Side-chain changes in a minibinder against UPF0237 protein CLPA_c33330

The target is UPF0237 protein CLPA_c33330, from Bacillota.

Target sequence: MKSFITVIGEDKIGIIQGITSILAENKINIMDINQTLLQNYFTMIMFVDLSKMEIDAKRLKEKLDEEAEKLGVTIKLQREEIFRSMHEV

Starting binder sequence: SNAIKRFYKKQFFYFLDALEEELEKQGDKESIKIAREVREVLIKNDDPEELLAYVEKVFNEVKKKLPVLGVALQLIINLIKKMIAALNQ

The predicted pose of the binder on its target:
């Protein structure tokens, strides 16, 4: 199961650390990162693999929402759709 | 291929959702209007080079006066460039 984690808000020390600590503690692999900083604003989108995580998606979302409040940024967790009968290979 | 384009367009739309949420928190109505225009162009245009040229033009017009939108457009530019590179492999 793969997902995107999207972050946007005012830059501050510890945004990446706070999010990546949650991911590492729960055995979530980061497959790709795109990050930009401009004029004190931070944006990031991460592609992550949830297949080995030790918590469920609801609990992960709760942890990310708590971190978003602590950091004062927007964090969203959104699943990648899976095509079971791919017809456009 | 269509699979590569779908993967990157999901990132564009998920990221624009997070962007609009952050812009609503800041009350930045001008940036919201422009973000929605960018979304419509990304929906209607399937040519990555045309998308890149469009988003770069908007970025250069807004980056100094609308910093949250500016950082978001820079991330989208970087994603479009990665999509172009992936399509050329």
């Amino acid at each position: 199961m793969k997902s995107f984690i999207t972050v946007i808000g005012e830059d501050k020390i510890g945004i990446i650390q706070g999010i990546t600590s949650i991911l590492a503690e729960n055995k979530i692999n980061i497959m790709d990162i795109n990050q930009t900083l401009l004029q004190n604003y931070f944006t990031m989108i991460m592609f992550v693999d949830l297949s080995k995580m030790e918590i469920d998606a609801k609990r992960l979302k709760e942890k990310l929402d708590e971190e978003a409040e602590k950091l004062g940024v927007t964090i969203k967790l959104q699943r990648e759709e899976i095509f079971r009968s791919m017809h456009e290979v | 291929s269509n699979a590569i384009k779908r993967f990157y367009k999901k990132q564009f739309f998920y990221f624009l959702d997070a962007l609009e949420e952050e812009l609503e928190k800041q009350g930045d109505k001008e940036s919201i209007k422009i973000a929605r225009e960018v979304r419509e162009v990304l929906i209607k245009n399937d040519d990555p080079e045309e998308l890149l040229a469009y988003v770069e033009k908007v970025f250069n017009e807004v980056k100094k006066k609308l910093p949250v939108l500016g950082v978001a457009l820079q991330l989208i530019i970087n994603l479009i460039k990665k999509m172009i590179a992936a399509l050329n492999q």

Every structure and every shift in binding described here is computed rather than measured.

The first variant makes the change Phe59→Val in helix 3 of the binder, where the phenylalanine rests against target Leu38. With valine in place, predicted affinity falls. Val59 has no steady contact with the target, probably because it is too short to reach Leu38, and binder Pro67 loses target Tyr41. The starting design remains the incumbent, the best so far and the basis of each new variant.

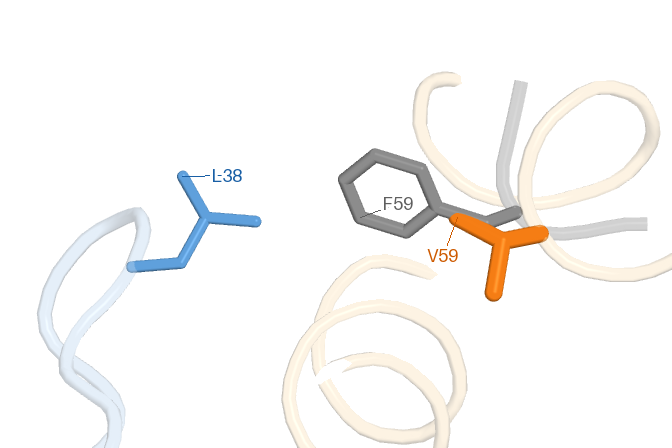
Phe59→Val near target Leu38, with the old side chain in gray, the new one in orange and the target in blue. The close-ups each come from a single predicted structure, whose polar contacts are dashed; the text goes by what most predictions agree on, which may be fewer bonds.

Leu75→Asn, in helix 4, replaces a leucine that lies against target Asn34 and Gln35. The computed verdict on binding is steady. Asn75 touches target Thr36 and hydrogen-bonds to target Thr43 and the backbone of Asn34, so these polar strand residues seem to accept a polar neighbor.

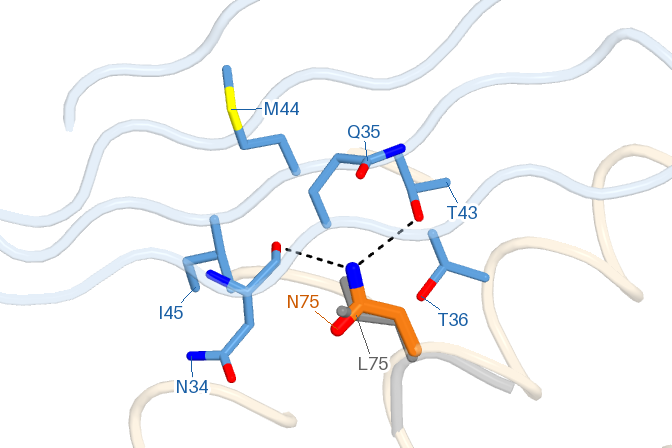
Leu75→Asn with target Asn34, Gln35, Thr36 and Thr43.

One turn along, Leu79→Thr alters another contact with target Asn34. This form is predicted to bind worse than the incumbent. Thr79 only grazes that asparagine, and the lost packing probably outweighs a new hydrogen bond to it from binder Gln11.

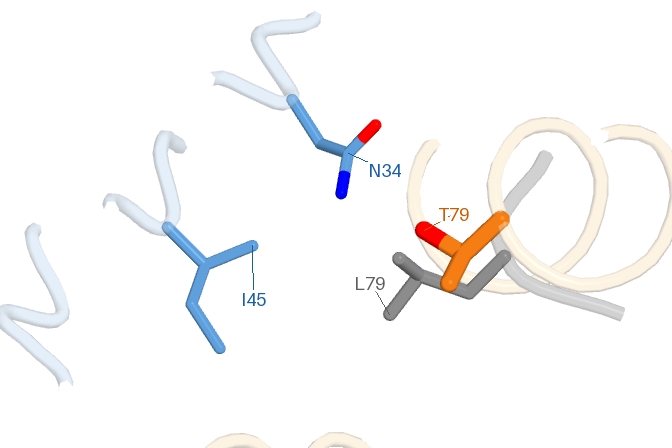
Leu79→Thr with target Asn34 and Ile45.

In helix 1, Phe7→Ile removes a ring that meets target Phe4 and Phe47. The modelled strength of binding persists. Ile7 makes no lasting contact, but gains nearby, including a salt bridge from binder Lys10 to target Glu80, may compensate.

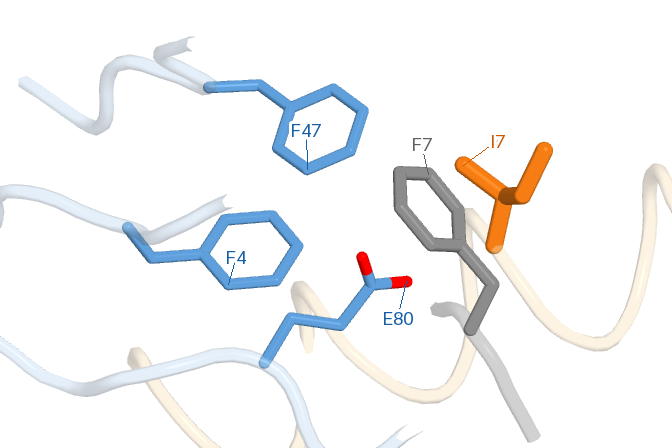
Phe7→Ile with target Phe4, Phe47 and Glu80.

Lys82→Tyr replaces a helix 4 lysine that forms a salt bridge with target Asp32 and both touches and hydrogen-bonds to target Asn34. When tyrosine goes in, predicted affinity falls. The ring still leans on Asn34, but both polar links are gone, which suggests that this spot suits a flexible, positively charged side chain.

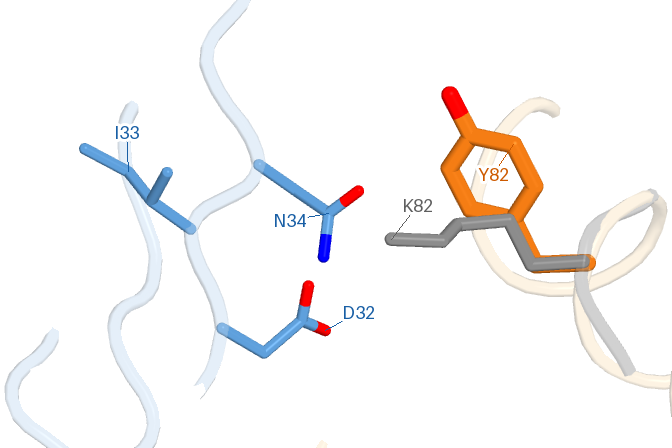
Lys82→Tyr with target Asp32, Ile33 and Asn34.

Asp17→Glu lengthens a helix 1 side chain that just brushes target Gln78. The predicted verdict is little change. The extra methylene lets Glu17 hydrogen-bond to that glutamine, but such a bond may gain little in competition with water.

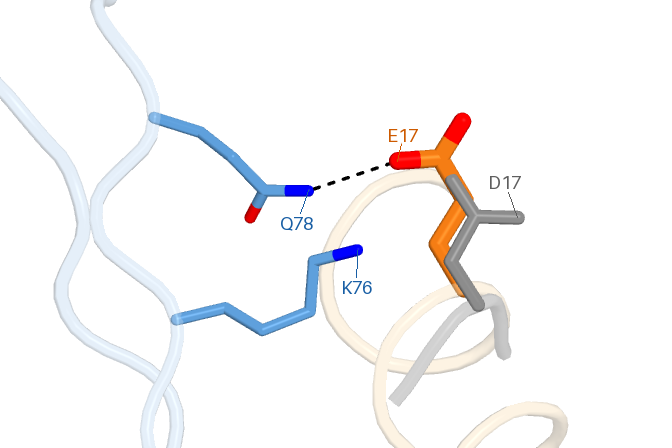
Asp17→Glu with target Lys76 and Gln78.

Leu75→Ser puts a small side chain where leucine meets target Asn34 and Gln35. The serine form is predicted to perform on a par with the incumbent. Ser75 hydrogen-bonds to target Thr43, and the packing it gives up appears dispensable.

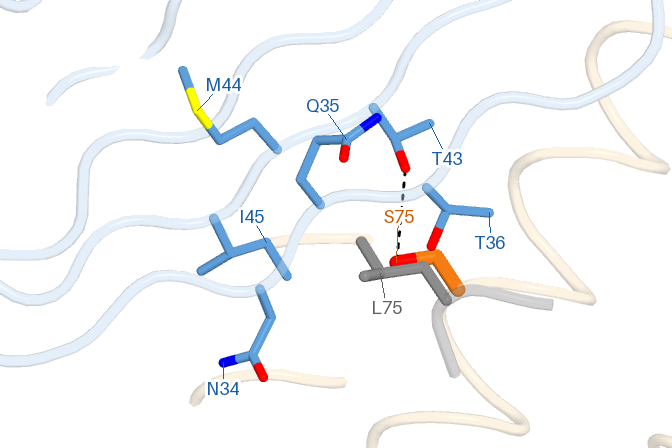
Leu75→Ser with target Asn34, Gln35 and Thr43.

Val71→Leu enlarges a helix 4 residue nestled among target Thr36, Leu37, Leu38, Tyr41 and Thr43. Computed binding strength shrinks. Leu71 keeps those partners and adds target Phe42 and a backbone hydrogen bond to Thr36. However, binder Phe59 loses target Leu38, binder Pro67 loses target Tyr41, and binder Asn78 loses its hydrogen bond to target Thr36. Extra bulk lodged in this site probably unsettles the surrounding contacts.

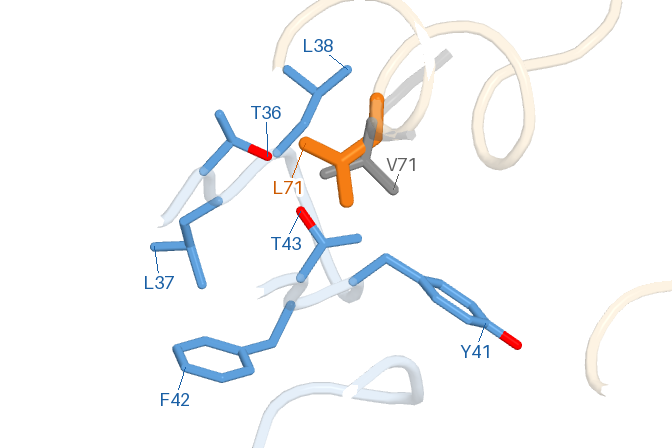
Val71→Leu with target Thr36, Leu37, Leu38, Tyr41, Phe42 and Thr43.

Arg6→Asn, in helix 1, replaces an arginine that skims target Phe83 and Met86. With asparagine there, predicted affinity holds. Asn6 finds no stable partner, and there was apparently little to lose.

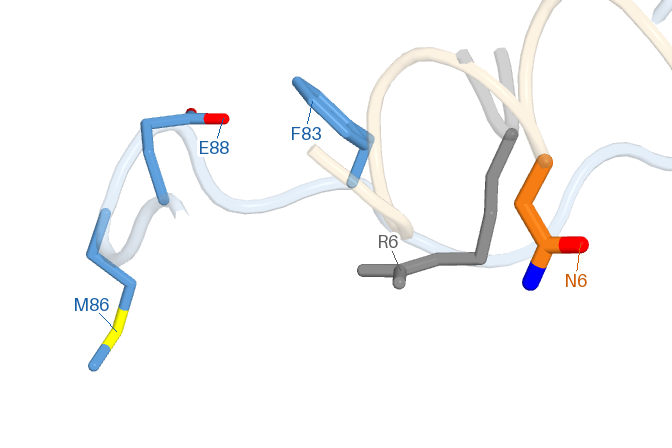
Arg6→Asn with target Phe83, Met86 and Glu88.

Lys10→Gln changes a helix 1 residue that hydrogen-bonds to the backbone of target Glu81. The computed verdict on binding is greatly improved. Gln10 keeps that bond and also fits against target Phe4, Glu80 and Glu81. Elsewhere, binder Asp17 gains target Lys76 and binder Val68 gains target Ile8, while binder Ala18 loses target Thr6. Although an acidic loop might seem to call for lysine, the shorter, neutral amide probably sits more snugly. This variant becomes the incumbent.

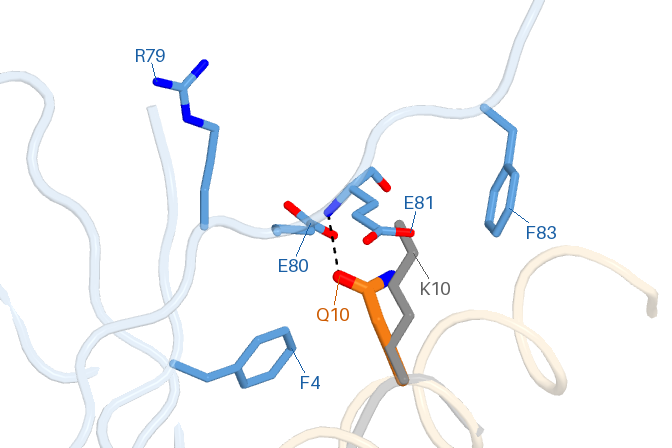
Lys10→Gln with target Phe4, Glu80 and Glu81.

On that background, Val71→Tyr revisits the valine held by target Thr36, Leu37, Leu38, Tyr41 and Thr43. This form is expected to bind about as well as the incumbent. Tyr71 contacts target Leu38, Gln39 and Tyr41, which suggests that the ring turns out of the site toward the loop. Binder Phe59 and Pro67 again lose contacts, perhaps offset as binder Phe15 and Ala18 reach target Ile8. Valine stays.

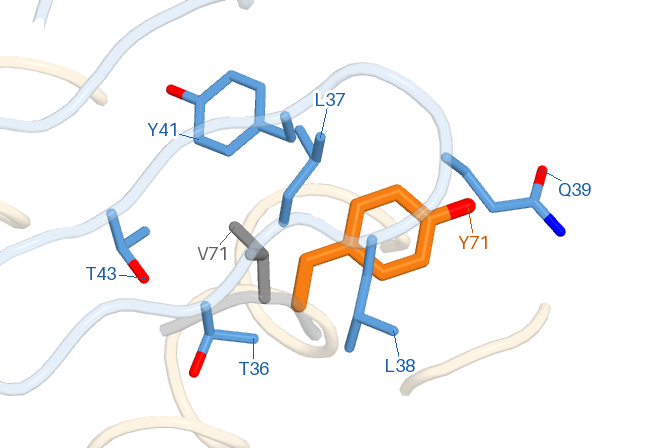
Val71→Tyr with target Thr36, Leu38, Gln39 and Tyr41.

Gly70→Ile adds a side chain where helix 4 scarcely reaches target Leu38. Predicted binding strength is much the same. Ile70 now sits against that leucine, and the contacts do not explain why this brings no benefit.

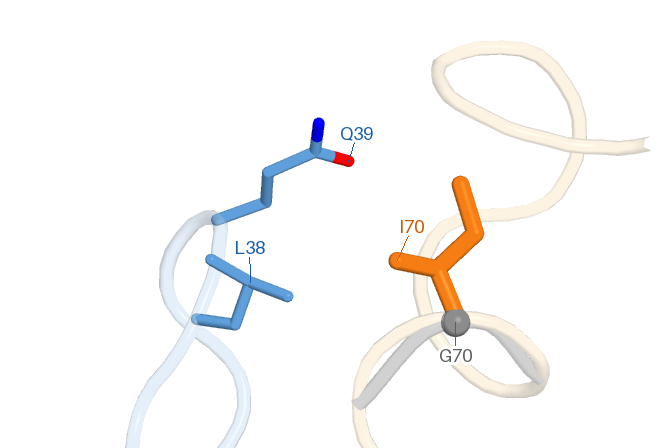
Gly70→Ile with target Leu38 and Gln39.

Phe15→Val removes a helix 1 ring that lies over target Thr6 and Thr43. With this change, predicted affinity rises. Val15 contacts target Ile45 instead, binder Ala18 regains target Thr6, and binder Val71 adds target Ile8 and Phe42. Binder Val68 loses target Ile8, and binder Asn78 its hydrogen bond to target Thr36. The smaller side chain may let the helices settle better onto the target's strands. Val15 joins Gln10 in the incumbent.

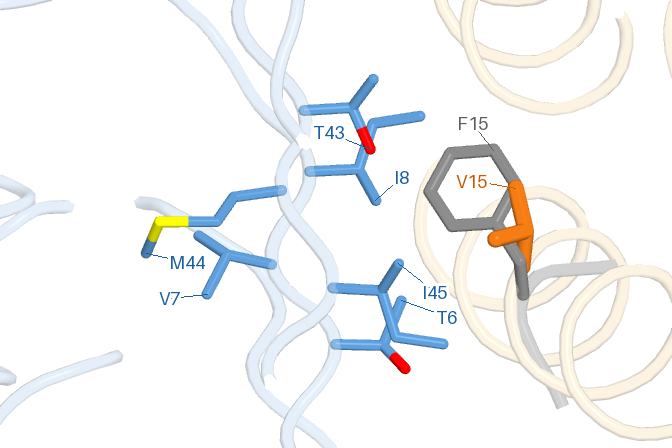
Phe15→Val with target Thr6, Ile8, Thr43 and Ile45.

Val71→His replaces a valine now surrounded by target Ile8, Thr36, Leu37, Leu38, Tyr41, Phe42 and Thr43. The modelled verdict is weaker binding. His71 hydrogen-bonds to the target backbone at Thr36, Leu38 and Tyr41, but gives up Ile8, Phe42 and Thr43, and binder Lys63 and Pro67 both lose target Gln39. Like leucine, histidine seems to stay in the crowded site at its neighbors' expense.

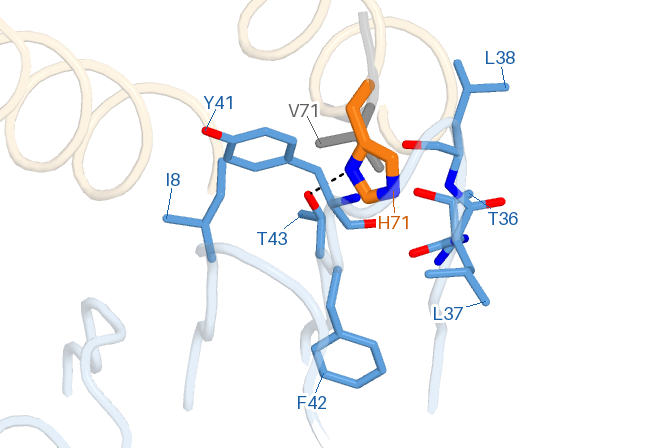
Val71→His with target Ile8, Thr36, Leu38, Tyr41, Phe42 and Thr43.

Gln26→Thr shortens a helix 1 residue in glancing contact with target Tyr41. The threonine form is predicted to match the incumbent. Thr26 has no persistent contact, as might be expected at the fringe of the interface.

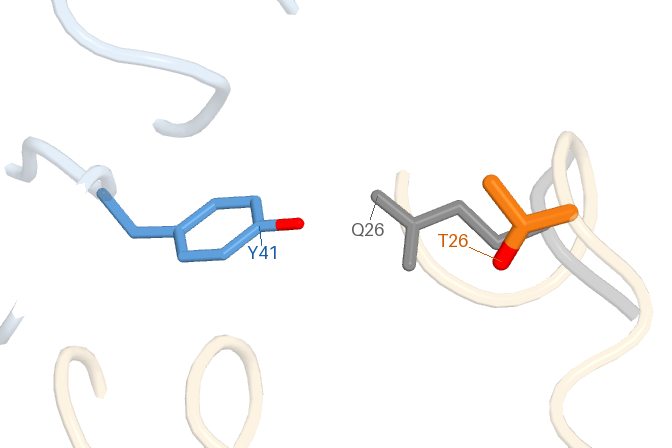
Gln26→Thr with target Tyr41.

Leu75→Ser recurs in the present incumbent, where the leucine touches target Asn34, Gln35, Thr43, Met44 and Ile45. Computed binding strength persists. Ser75 only brushes target Thr36 and Thr43, binder Val15 loses target Ile45, and binder Lys82 loses its salt bridge to target Asp32. The contacts do not account for this tolerance, which also cautions against treating that salt bridge alone as essential.

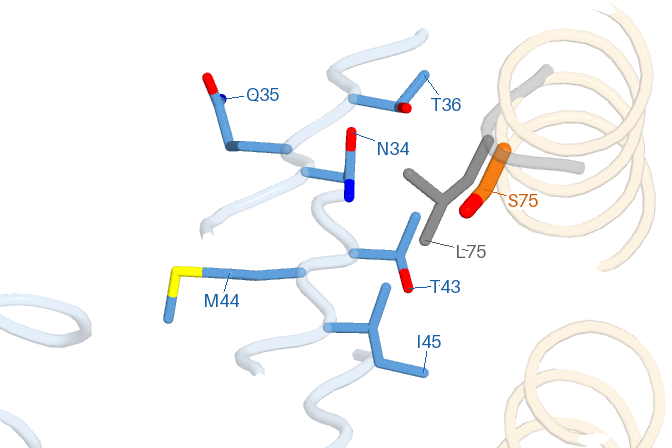
Leu75→Ser with target Asn34, Gln35, Thr36, Thr43, Met44 and Ile45.

Phe7→Ile also recurs, again removing the ring from target Phe4 and Phe47. With isoleucine in place, predicted affinity holds. Ile7 now touches target Phe4 and Glu80, while binder Gln10 loses Phe4. An aromatic ring seems unnecessary here in either background, and the incumbent stands.

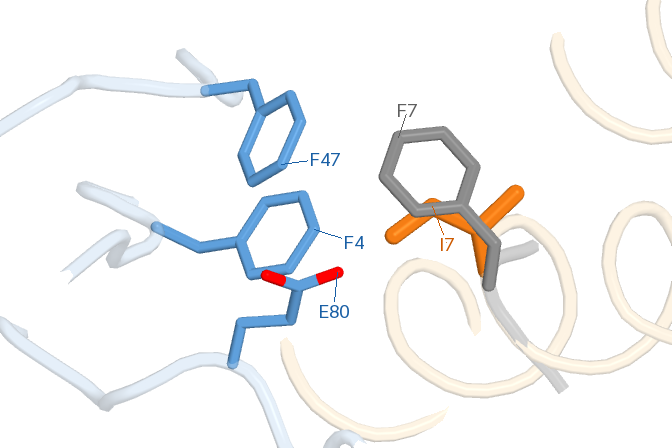
Phe7→Ile with target Phe4, Phe47 and Glu80.

The best design overall carries Lys10→Gln/Phe15→Val. It is predicted to bind far better than the starting design, and its interface is modelled with confidence.

Final binder sequence: SNAIKRFYKQQFFYVLDALEEELEKQGDKESIKIAREVREVLIKNDDPEELLAYVEKVFNEVKKKLPVLGVALQLIINLIKKMIAALNQ

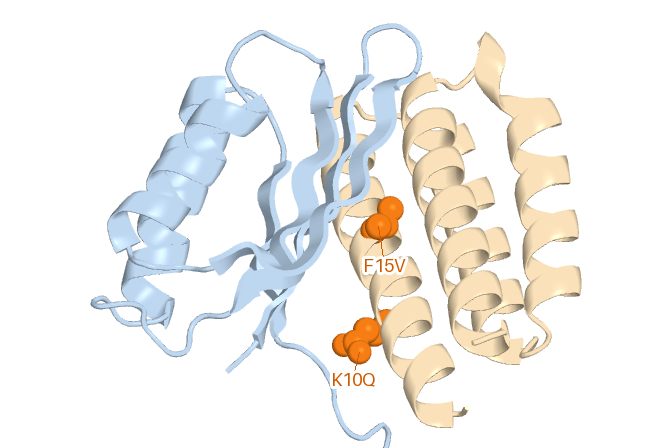
The final complex, with the target in pale blue, the binder in pale orange, and binder Gln10 and Val15 as orange spheres.

The predictions favor a binder that lays helices 1 and 4 across the target's strands with side chains of well-matched size. On helix 1, they prefer glutamine to lysine at position 10, against target Phe4, Glu80 and Glu81, and compact valine to phenylalanine at 15, beside target Ile45. On helix 4, they favor valine at 71 among the target residues from Thr36 to Thr43, leucine's reach at 79 toward target Asn34 and Ile45, and lysine at 82 beside target Asp32 and Asn34. Phenylalanine also fares better than valine at binder position 59, although it is not among the final contacts.

Binder positions 6, 7, 17, 26, 70 and 75 tolerate the changes tried, as position 71 tolerates tyrosine. The changes to avoid are leucine or histidine at 71, shortening to valine at 59 or threonine at 79, and tyrosine at 82. Added contacts at one residue are a poor guide to predicted binding when its neighbors lose theirs.